The target is molybdenum cofactor biosynthesis protein F N-terminal domain-containing protein, from Alphaproteobacteria.

Target sequence (possibly a single domain): MSTGTILNIAAAFSFAFMASAAQAAPPEVRGEGARTDISVPTALMDGTKIMYTLVDGQSFEVTFEKGVVNWRGLAGSAKGKSGRNVSYAAHKLDNGLYRVRWNDARMDDDFDFITLLIDLNKQTVFDCSLLNYGDKSPAKPEVRFIPGVIHSVSRS

Starting minibinder: MTLDEAIDKLIKELEALKKSKTTTEDVNEALEEFSDHIAALPDGPSGMSPEQREKLEALQEHLKKLRQ

In silico complex, binder last:
């Protein structure tokens, strides 16, 4: 059983071995329930809406639905920006702790990699995103590795 | 590995990915691997020290230099 990897399952287990074989798509090829505190693909964020503010003043409303996310920037440099029906993936890392991710593509080679760690118990978020990474992005690449506070959570 | 080592690894991975032909899956995996280290902190995402936050801020400067 394996494990194939075993506890490794945390970061090290996303190691290249699995990546080289199965990652052609941003699927959740990990998470094999053989282990314990390993992240597991989940639909539990479907139906959830969160509103949060990052410490740099950017604020967002993000709604997860069946397999997709809709988001709007409410304040800060994000104000006025949005995305609709973007495919997303989520993993459960612990009770109330989720990782969600999606790629916002504006055009070929102009996209952002969005990754959020969402702690519903502490009502915090940590953004681990890479913006403007595409070769044709008109803006320079930027990392957004910053925490934030969730102001509201609702479910439908 | 320590969070400091994970930050160094992420910087090197993103630099290498930018210099080669890569897929969105490769970048997503690098970010997922890094996020696992953040999630493993004793207080979760909010447990990062000021020094570790400063090191992550330096990552922005590295990325800006790659796209001058």
């Amino acid at each position: 059983m394996s494990t194939g990897t075993i506890l490794n399952i945390a970061a090290a287990f996303s190691f290249a071995f699995m990546a080289s074989a199965a990652q052609a798509a941003p699927p959740e090829v990990r998470g094999e329930g053989a282990r314990t505190d390993i992240s597991v693909p989940t639909a539990l964020m479907d139906g959830t809406k969160i509103m949060y503010t990052l410490v740099d003043g950017q604020s967002f409303e993000v709604t997860f639905e069946k397999g997709v996310v809709n988001w709007r920037g409410l304040a800060g440099s994000a104000k006025g920006k949005s995305g609709r029906n973007v495919s997303y993936a989520a993993h459960k890392l612990d009770n109330g702790l989720y990782r969600v991710r999606w790629n916002d593509a504006r055009m070929d080679d102009d996209f952002d990699f969005i990754t959020l760690l969402i702690d519903l118990n502490k009502q915090t978020v940590f953004d681990c995103s890479l913006l403007n990474y595409g070769d044709k992005s008109p803006a320079k690449p930027e990392v957004r590795f910053i925490p934030g506070v969730i102001h509201s959570v609702s479910r439908s | 590995m320590t969070l400091d080592e994970a930050i160094d690894k992420l910087i090197k991975e993103l630099e290498a990915l930018k210099k080669s032909k890569t897929t969105t899956e490769d970048v997503n995996e690098a970010l997922e691997e890094f996020s696992d280290h953040i999630a493993a902190l004793p207080d979760g995402p909010s447990g990062m020290s000021p020094e570790q936050r400063e090191k992550l801020e330096a990552l922005q400067e590295h990325l800006k230099k790659l796209r001058q």

All structures and outcomes here were computed from models of the binding interface, and none was measured.

In round 1, the binder carrying D43E was computed to bind less favorably than the starting sequence, which remained the working design. D43 sat in a binder loop and only grazed the target's K122. Glutamate keeps the negative charge and adds a little reach, yet the variant could not be placed reliably on the target. So faint a contact does not explain that.

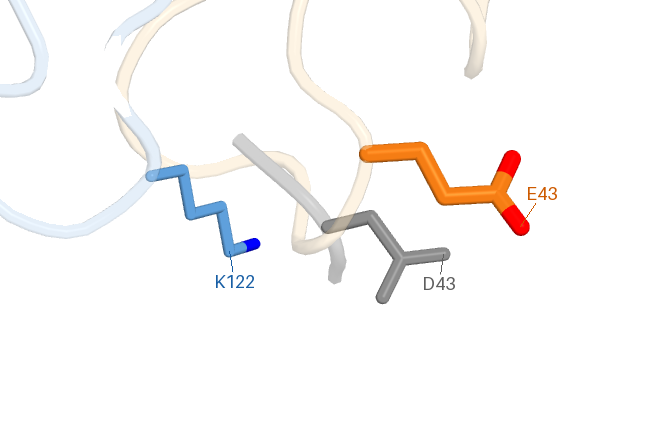
D43E overlaid on the earlier pose, with the old side chain in gray, the new one in orange and the target's K122 in blue. These views use one predicted model apiece and draw its polar contacts as dashes; the description keeps to bonds found in a majority of the models.

Round 2 brought E25Q and E32F, both in helix 2, and predicted affinity worsened sharply. The binder's E25 had no steady contact, but its E32 had lain against the target's R99 and R101 and formed a salt bridge with R101. Phenylalanine cannot supply that charge pairing. Still, the model gave no dependable pose, and this round could not separate the two edits.

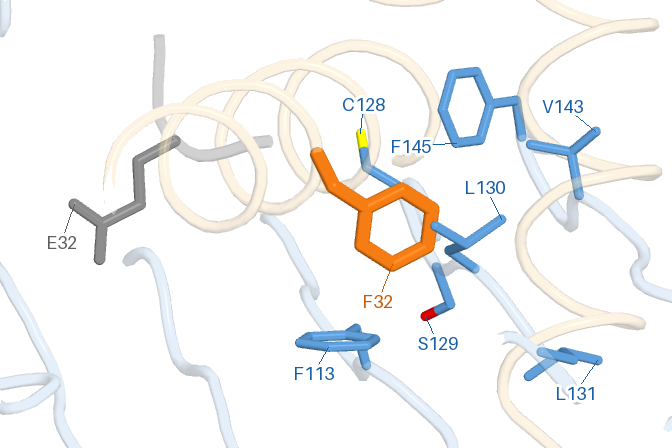
E32F overlaid on the earlier pose, with target residues including F113, C128, L130 and F145.

Once E29F and D36F were made in round 3, the binder was expected to grip far more loosely than the working design, and its placement became uncertain. Both edits turned helix 2 acids into aromatics. E29 had no lasting contact, whereas D36 had been salt-bridged to the target's R99. Giving up that bridge plausibly contributed, though D36F was not tested alone.

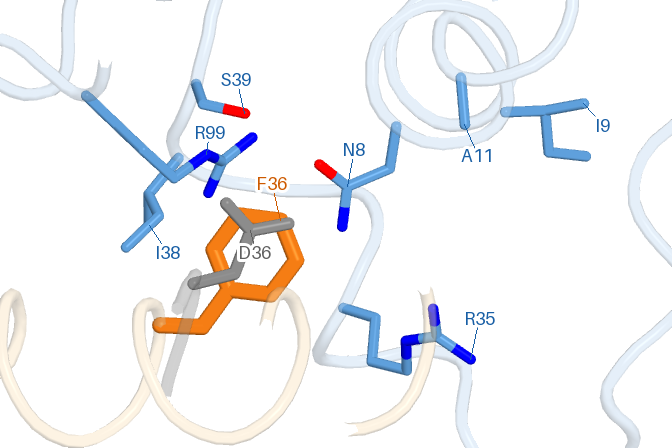
D36F with target residues including R35, I38, S39 and R99.

With L31R, H37Y, G44N and R67E in round 4, the modelled association deteriorated badly, leaving no trustworthy pose. L31 in helix 2 had rested on the target's F113 and F145, an unpromising place to bury a charge. R67, in the binder's tail, had touched target P141 and hydrogen-bonded to the backbone of S137, and its charge was now reversed. The binder's H37 and G44 had no regular partners. Any of the edits could have contributed.

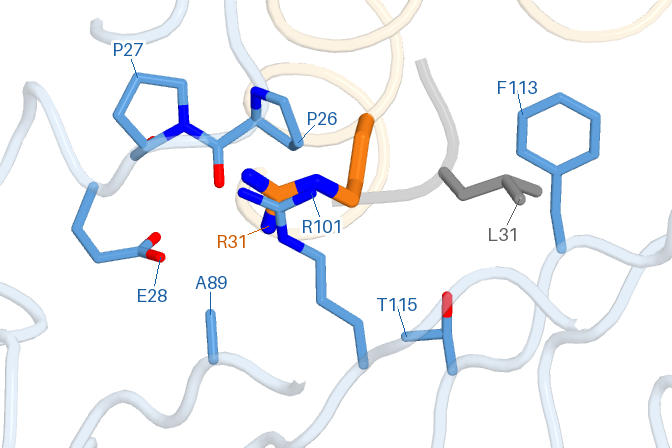
L31R overlaid on the earlier pose, with target residues including R101, F113 and T115.

In round 5, V27W appeared to leave predicted affinity much lower. The small helix 2 valine had fitted against the target's F113 and Y133. Tryptophan is also hydrophobic, but I suspect it was too bulky for that space. Without a reliable structure for the variant, crowding remained an inference.

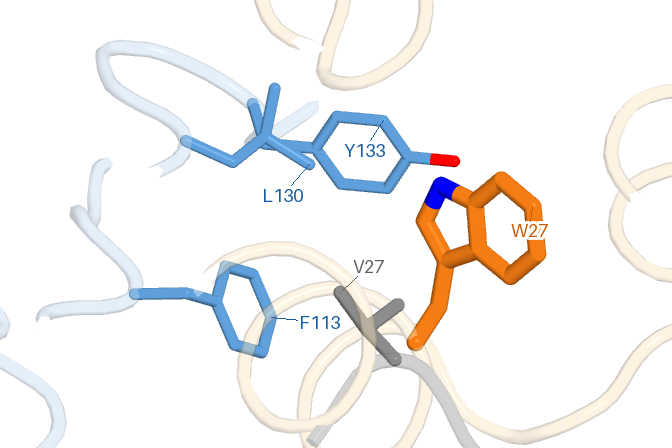
V27W overlaid on the earlier pose beside the target's F113, L130 and Y133.

Round 6 combined T24V, L31A, P45S and M48L, which were predicted to strongly disfavor complex formation. All the original residues had touched target aromatics: T24 on F111 and F113, L31 on F113 and F145, and the loop residues P45 and M48 on F126, with P45 also reaching L117. No convincing pose emerged. Alanine and serine offer less nonpolar surface than the residues they replaced, which may have mattered.

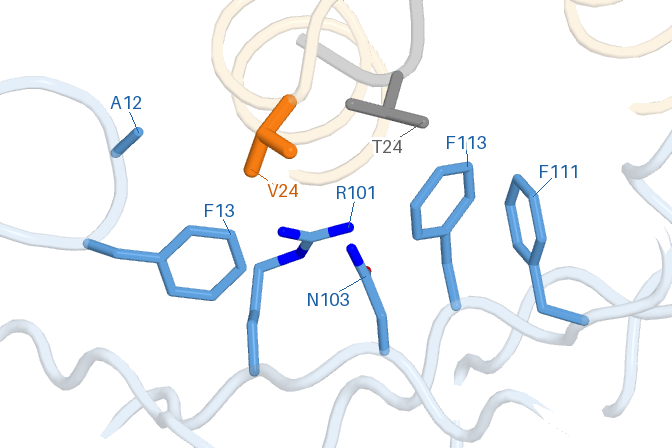
T24V with target residues including N103, F111 and F113.

In round 7, the binder carrying T24E, E29K, A39V and D43G was computed to bind less well than the working design. Its E24 kept the contacts with target F111 and F113, V39 added target L93 to L117, and K29 and G43 held nothing steadily. The binder shifted, bringing its L17 onto target F113, but K18 lost its hydrogen bond to the backbone of target Y133, V27 left Y133, and N28 left F113. Those losses may have outweighed the new packing.

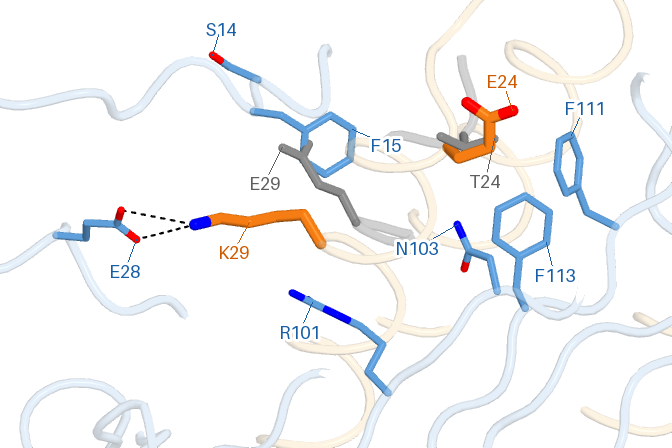
T24E and E29K with target residues including R101, N103, F111 and F113.

Round 8 tested E33Q, and predicted affinity fell steeply. This helix 2 glutamate had no consistent contact with the target, yet the variant had no credible pose. The contacts offer no explanation, although removing a charge can affect helix stability or longer-range electrostatics.

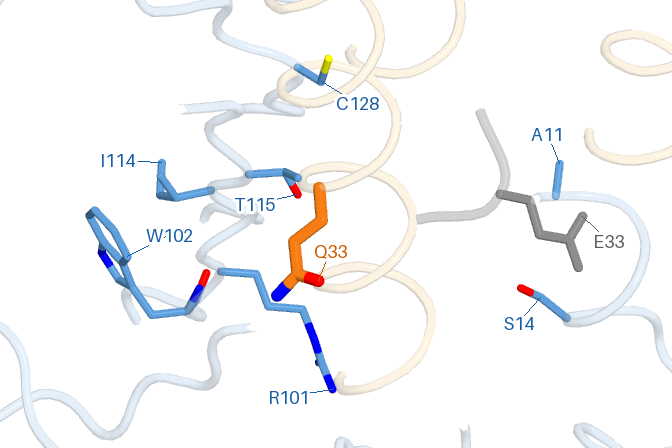
E33Q overlaid on the earlier pose, with target residues including R101, W102 and T115.

With E25Q alone in round 9, the binder was expected to hold the target much more loosely, again with no reliable placement. E25 had no steady partner, so the contacts leave this unexplained too. It did change how round 2 read: E25Q was enough for a large drop, so that result could not be pinned on E32F.

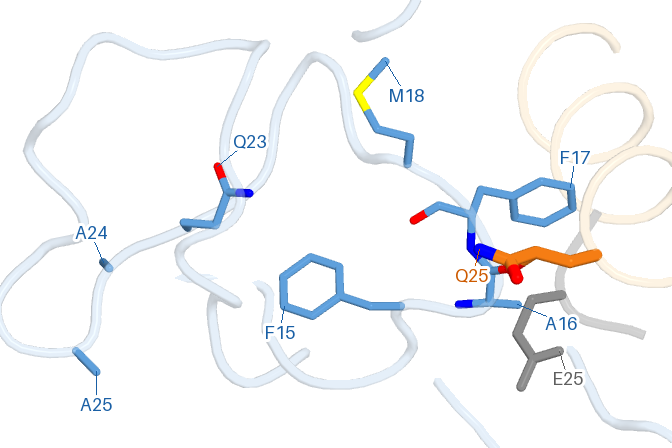
E25Q with target residues including F15, F17, M18 and Q23.

With N28K in round 10, the predicted association weakened. N28 in helix 2 had touched the target's R101 and F113 and hydrogen-bonded to N103. Lysine kept F113 but otherwise turned to target Y133, packing against it and forming a hydrogen bond. The binder moved and picked up contacts with target L130 and V143, while its L14 and K18 lost their hydrogen bonds to Y133. A positive charge near the target's R101 may have encouraged that move.

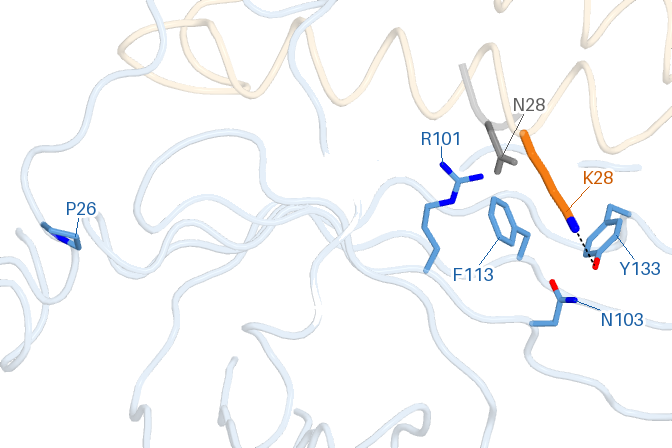
N28K with target residues including R101, N103, F113 and Y133.

In round 11, L17V, E25N, D36T and G44F seemed to leave computed affinity far lower, with the pose unresolved. L17 in helix 1 had only brushed the target's Y133, and E25 and G44 had no stable contacts. D36T removed the salt bridge to target R99, as D36F had. But the binder also lost the charge at position 25 again, so the bridge could not be singled out.

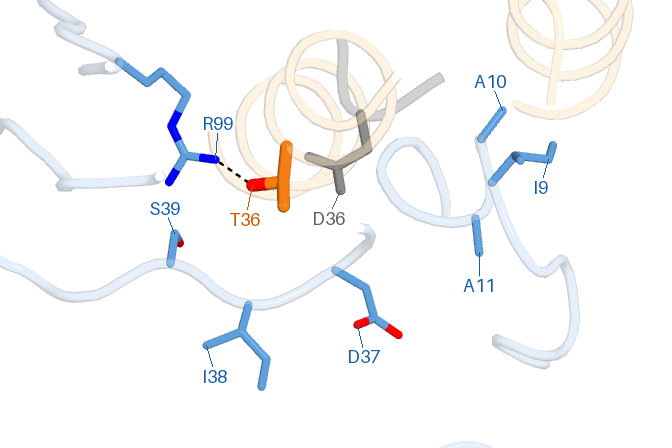
D36T with target residues including D37, I38, S39 and R99.

Round 12's edit, I38R, was predicted to work heavily against complex formation. The helix 2 isoleucine had packed against the target's L117 and F126. No firm pose was found for the arginine variant, probably because a long, charged side chain suited that greasy patch poorly.

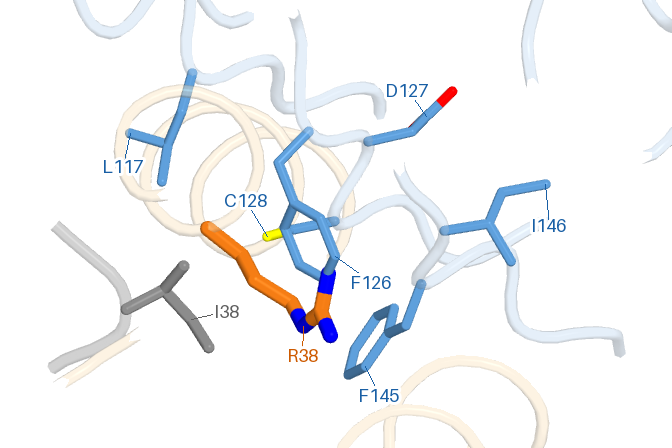
I38R overlaid on the earlier pose, with target residues including L117, F126, C128 and F145.

In round 13, the binder carrying N28F and Q60E was computed to bind more favorably, and it became the working design. F28 gave up the hydrogen bond to target N103 but lay against R101, W102, N103 and F113. Unlike lysine, an aromatic ring can cover that surface without bringing a positive charge near the arginine. In helix 3, E60 kept the contact with target V143 and added a hydrogen bond to its backbone, despite sitting against the like-charged E142.

Either edit could have driven the gain. It came even though the binder's L14, T24 and L31 lost contacts with target Y133, F111 and F113, respectively.

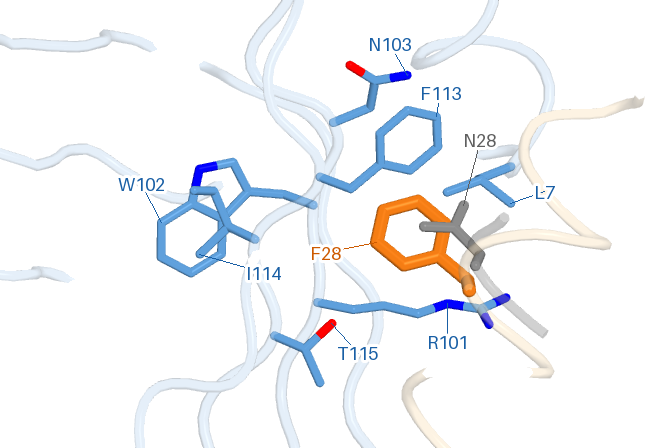
N28F with target residues including R101, W102, N103 and F113.

Round 14 added L17F, T24I, L31M and S35V. Predicted affinity improved, and all four were carried forward. F17 now packed against the target's Y133, which leucine had only skimmed, and I24 moved from target F113 to Y133. M31 kept target F145 and exchanged L130 for C128. V35 traded serine's hydrogen bond to target R99 for packing against R99, T115, L117 and C128.

The pose shifted as well. The binder's L14, F28 and F34 gained target V143, Y133 and F126, respectively, while its K18 lost Y133 and a salt bridge to target D135. My reading is that broader nonpolar packing more than paid for the polar contacts, though no edit was isolated.

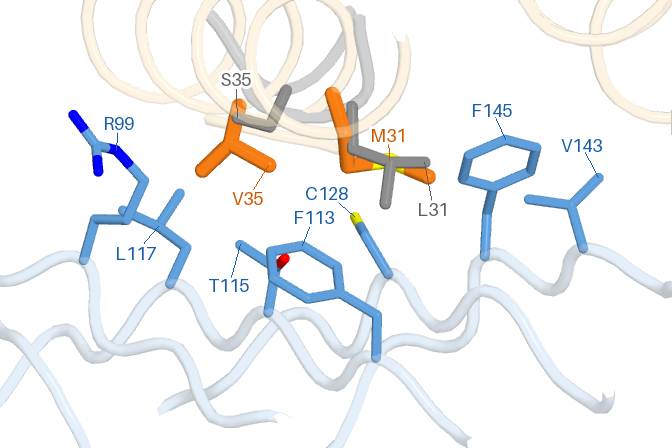
L31M and S35V with target residues including R99, T115, L117, C128 and F145.

Once F17H, P42E, G44N and L56A were made in round 15, the binder was expected to grip much less tightly than the working design, and it could not be positioned with confidence. Histidine put a more polar ring where F17 had met target Y133, and alanine cut back the helix 3 leucine that had lain on target F145. P42 and G44 had no steady contacts, but replacing proline and glycine could have reshaped their loop.

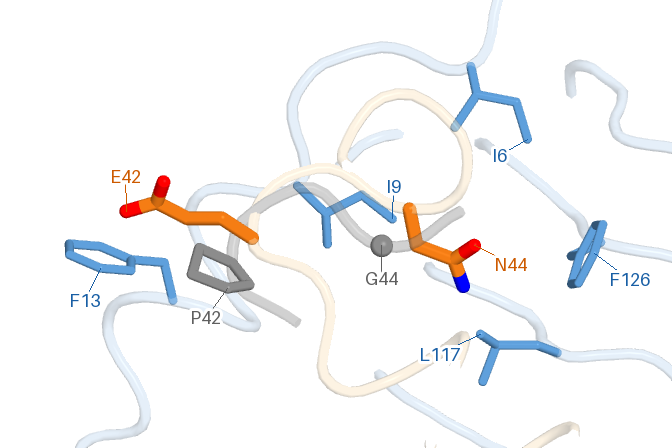
P42E and G44N overlaid on the earlier pose, with target residues including L117 and F126.

With M1I and V35F in round 16, the modelled association deteriorated markedly. The binder's first residue went from grazing the target's E32 to having no stable contact. F35 touched the same target residues as valine had (R99, T115, L117 and C128), but the binder shifted. Its F28 gained target R101 and lost Y133, and its M31 came off target F145. The larger ring may have pushed helix 2 out of place.

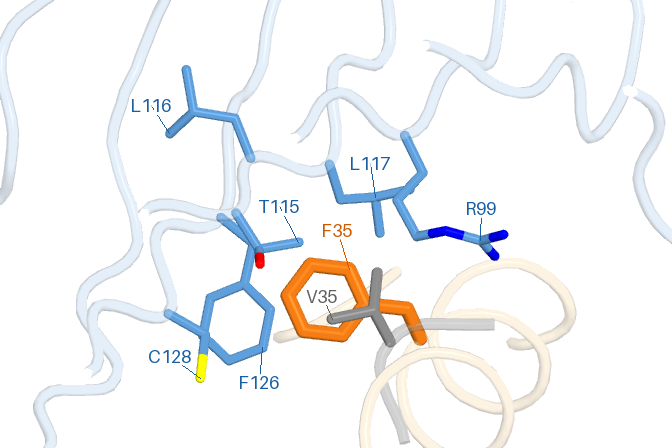
V35F with target residues including R99, T115, L117 and C128.

In round 17, I38W and L59M appeared to leave predicted affinity a great deal lower. W38 kept the target's F126 and reached C128, but M59 in helix 3 lost leucine's packing on target V143 and F145. In the altered pose, the binder's D36 and H37 met target I38, while its F34 left target F126 and its E60 left target R144. Extra bulk at position 38, lost packing at 59, or both could have been responsible.

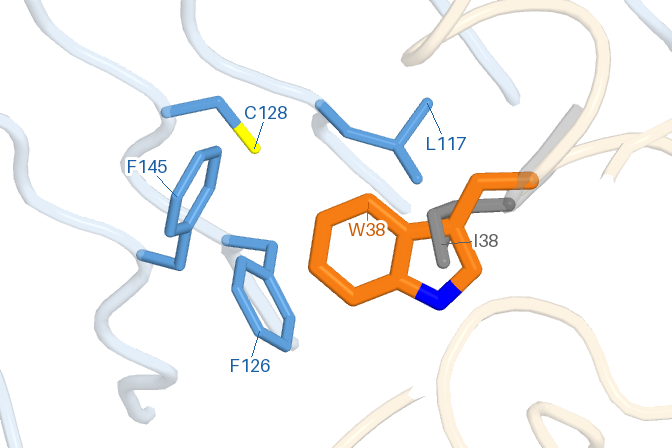
I38W with the target's L117, F126, C128 and F145.

Round 18 introduced E32D, V35S, H37F and A39P, a set predicted to strongly disfavor the complex. D32 preserved the salt bridges to target R99 and R101. S35 regained its hydrogen bond to R99 but no longer packed on target T115 and C128. F37 found target R35, and P39 left target L117 while picking up I38, L93 and D94.

As the pose changed, helix 1 gained contacts, but the binder's F28, M31 and F34 lost target Y133, F145 and F126, respectively. Proline tends to disrupt a helix and serine fills less space than valine, so either may have unsettled helix 2.

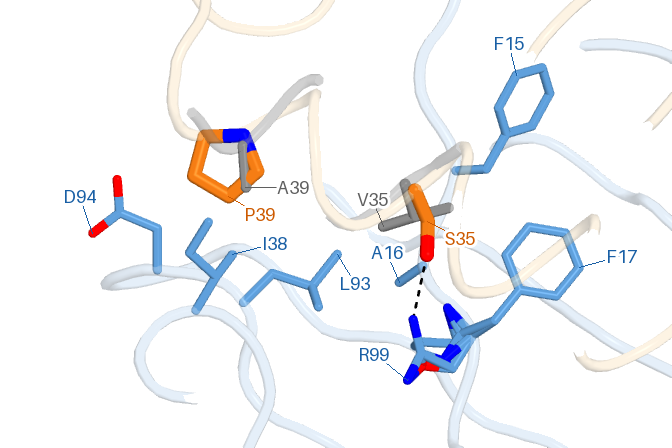
V35S and A39P, with the old binder overlaid on the new pose and target residues including I38, L93, D94 and R99.

In round 19, the binder carrying I38V was computed to bind more favorably than the working design, and the edit was kept. Valine held the same contact with target F126 using one carbon fewer. Elsewhere, the binder's F28, E32 and P45 gained target N103, F113 and L117, respectively. A smaller nonpolar side chain perhaps let the binder settle closer, which would also fit the poor results with arginine and tryptophan here.

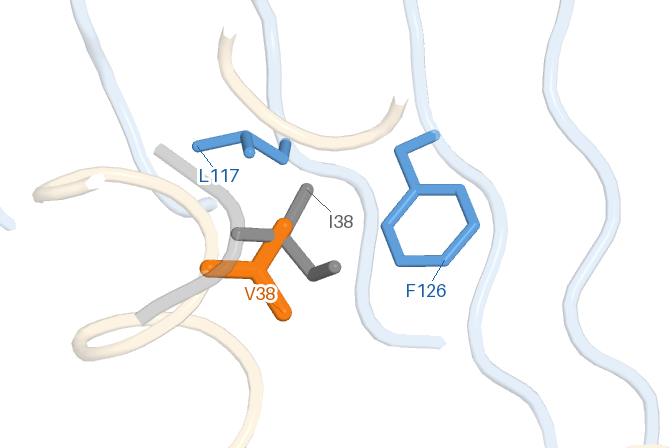
I38V beside the target's L117 and F126.

That was the best design overall, with a confidently modelled interface and a predicted affinity far better than the start's. It carried L17F, T24I, N28F, L31M, S35V, I38V and Q60E.

Final sequence: MTLDEAIDKLIKELEAFKKSKTTIEDVFEAMEEFVDHVAALPDGPSGMSPEQREKLEALEEHLKKLRQ

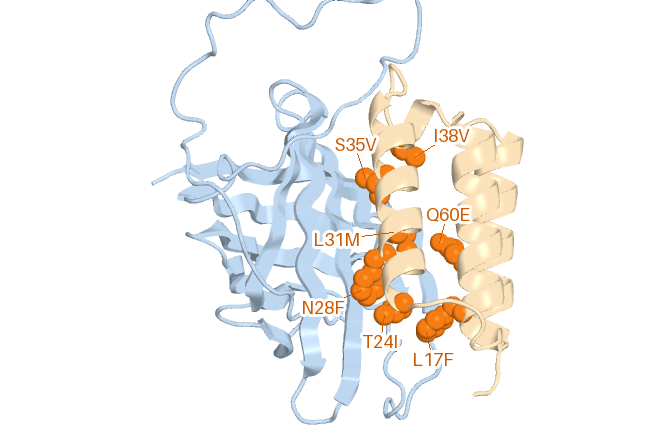
The whole final complex, with the target in pale blue, the binder in pale orange and the side chains changed from the start as orange spheres.

For this target, the predictions favor a mostly nonpolar binder face laid across its strands, with helix 2 at the center. That meant an aromatic at binder position 28 against target N103, F113 and Y133, methionine at 31 on F113 and C128, and phenylalanine at 34 on F126, C128 and F145. Positions 35 and 38 did best with compact valines, over the target's T115/L117/C128 patch and F126, respectively. The binder's F17 and I24 covered target Y133, its leucines at 10, 14, 56, 59 and 63 lined target L130, V143 and F145, and its P45 and M48 rested on target F126. Of the changes, only I38V was shown to help on its own.

Alongside that packing, the predictions favor keeping acids at binder positions 32 and 36 opposite the target's arginines, R99 and R101, and the best design used E60 to hydrogen-bond to the backbone of target F145. They argue against large aromatics at 27 and probably 35 and 38, against positive charge at 28 and 38, and, less certainly, against trimming or replacing the helix 3 leucines. They also favor leaving the binder's E25 and E33 alone, since changing either to glutamine was very costly in the starting design even though neither steadily touched the target.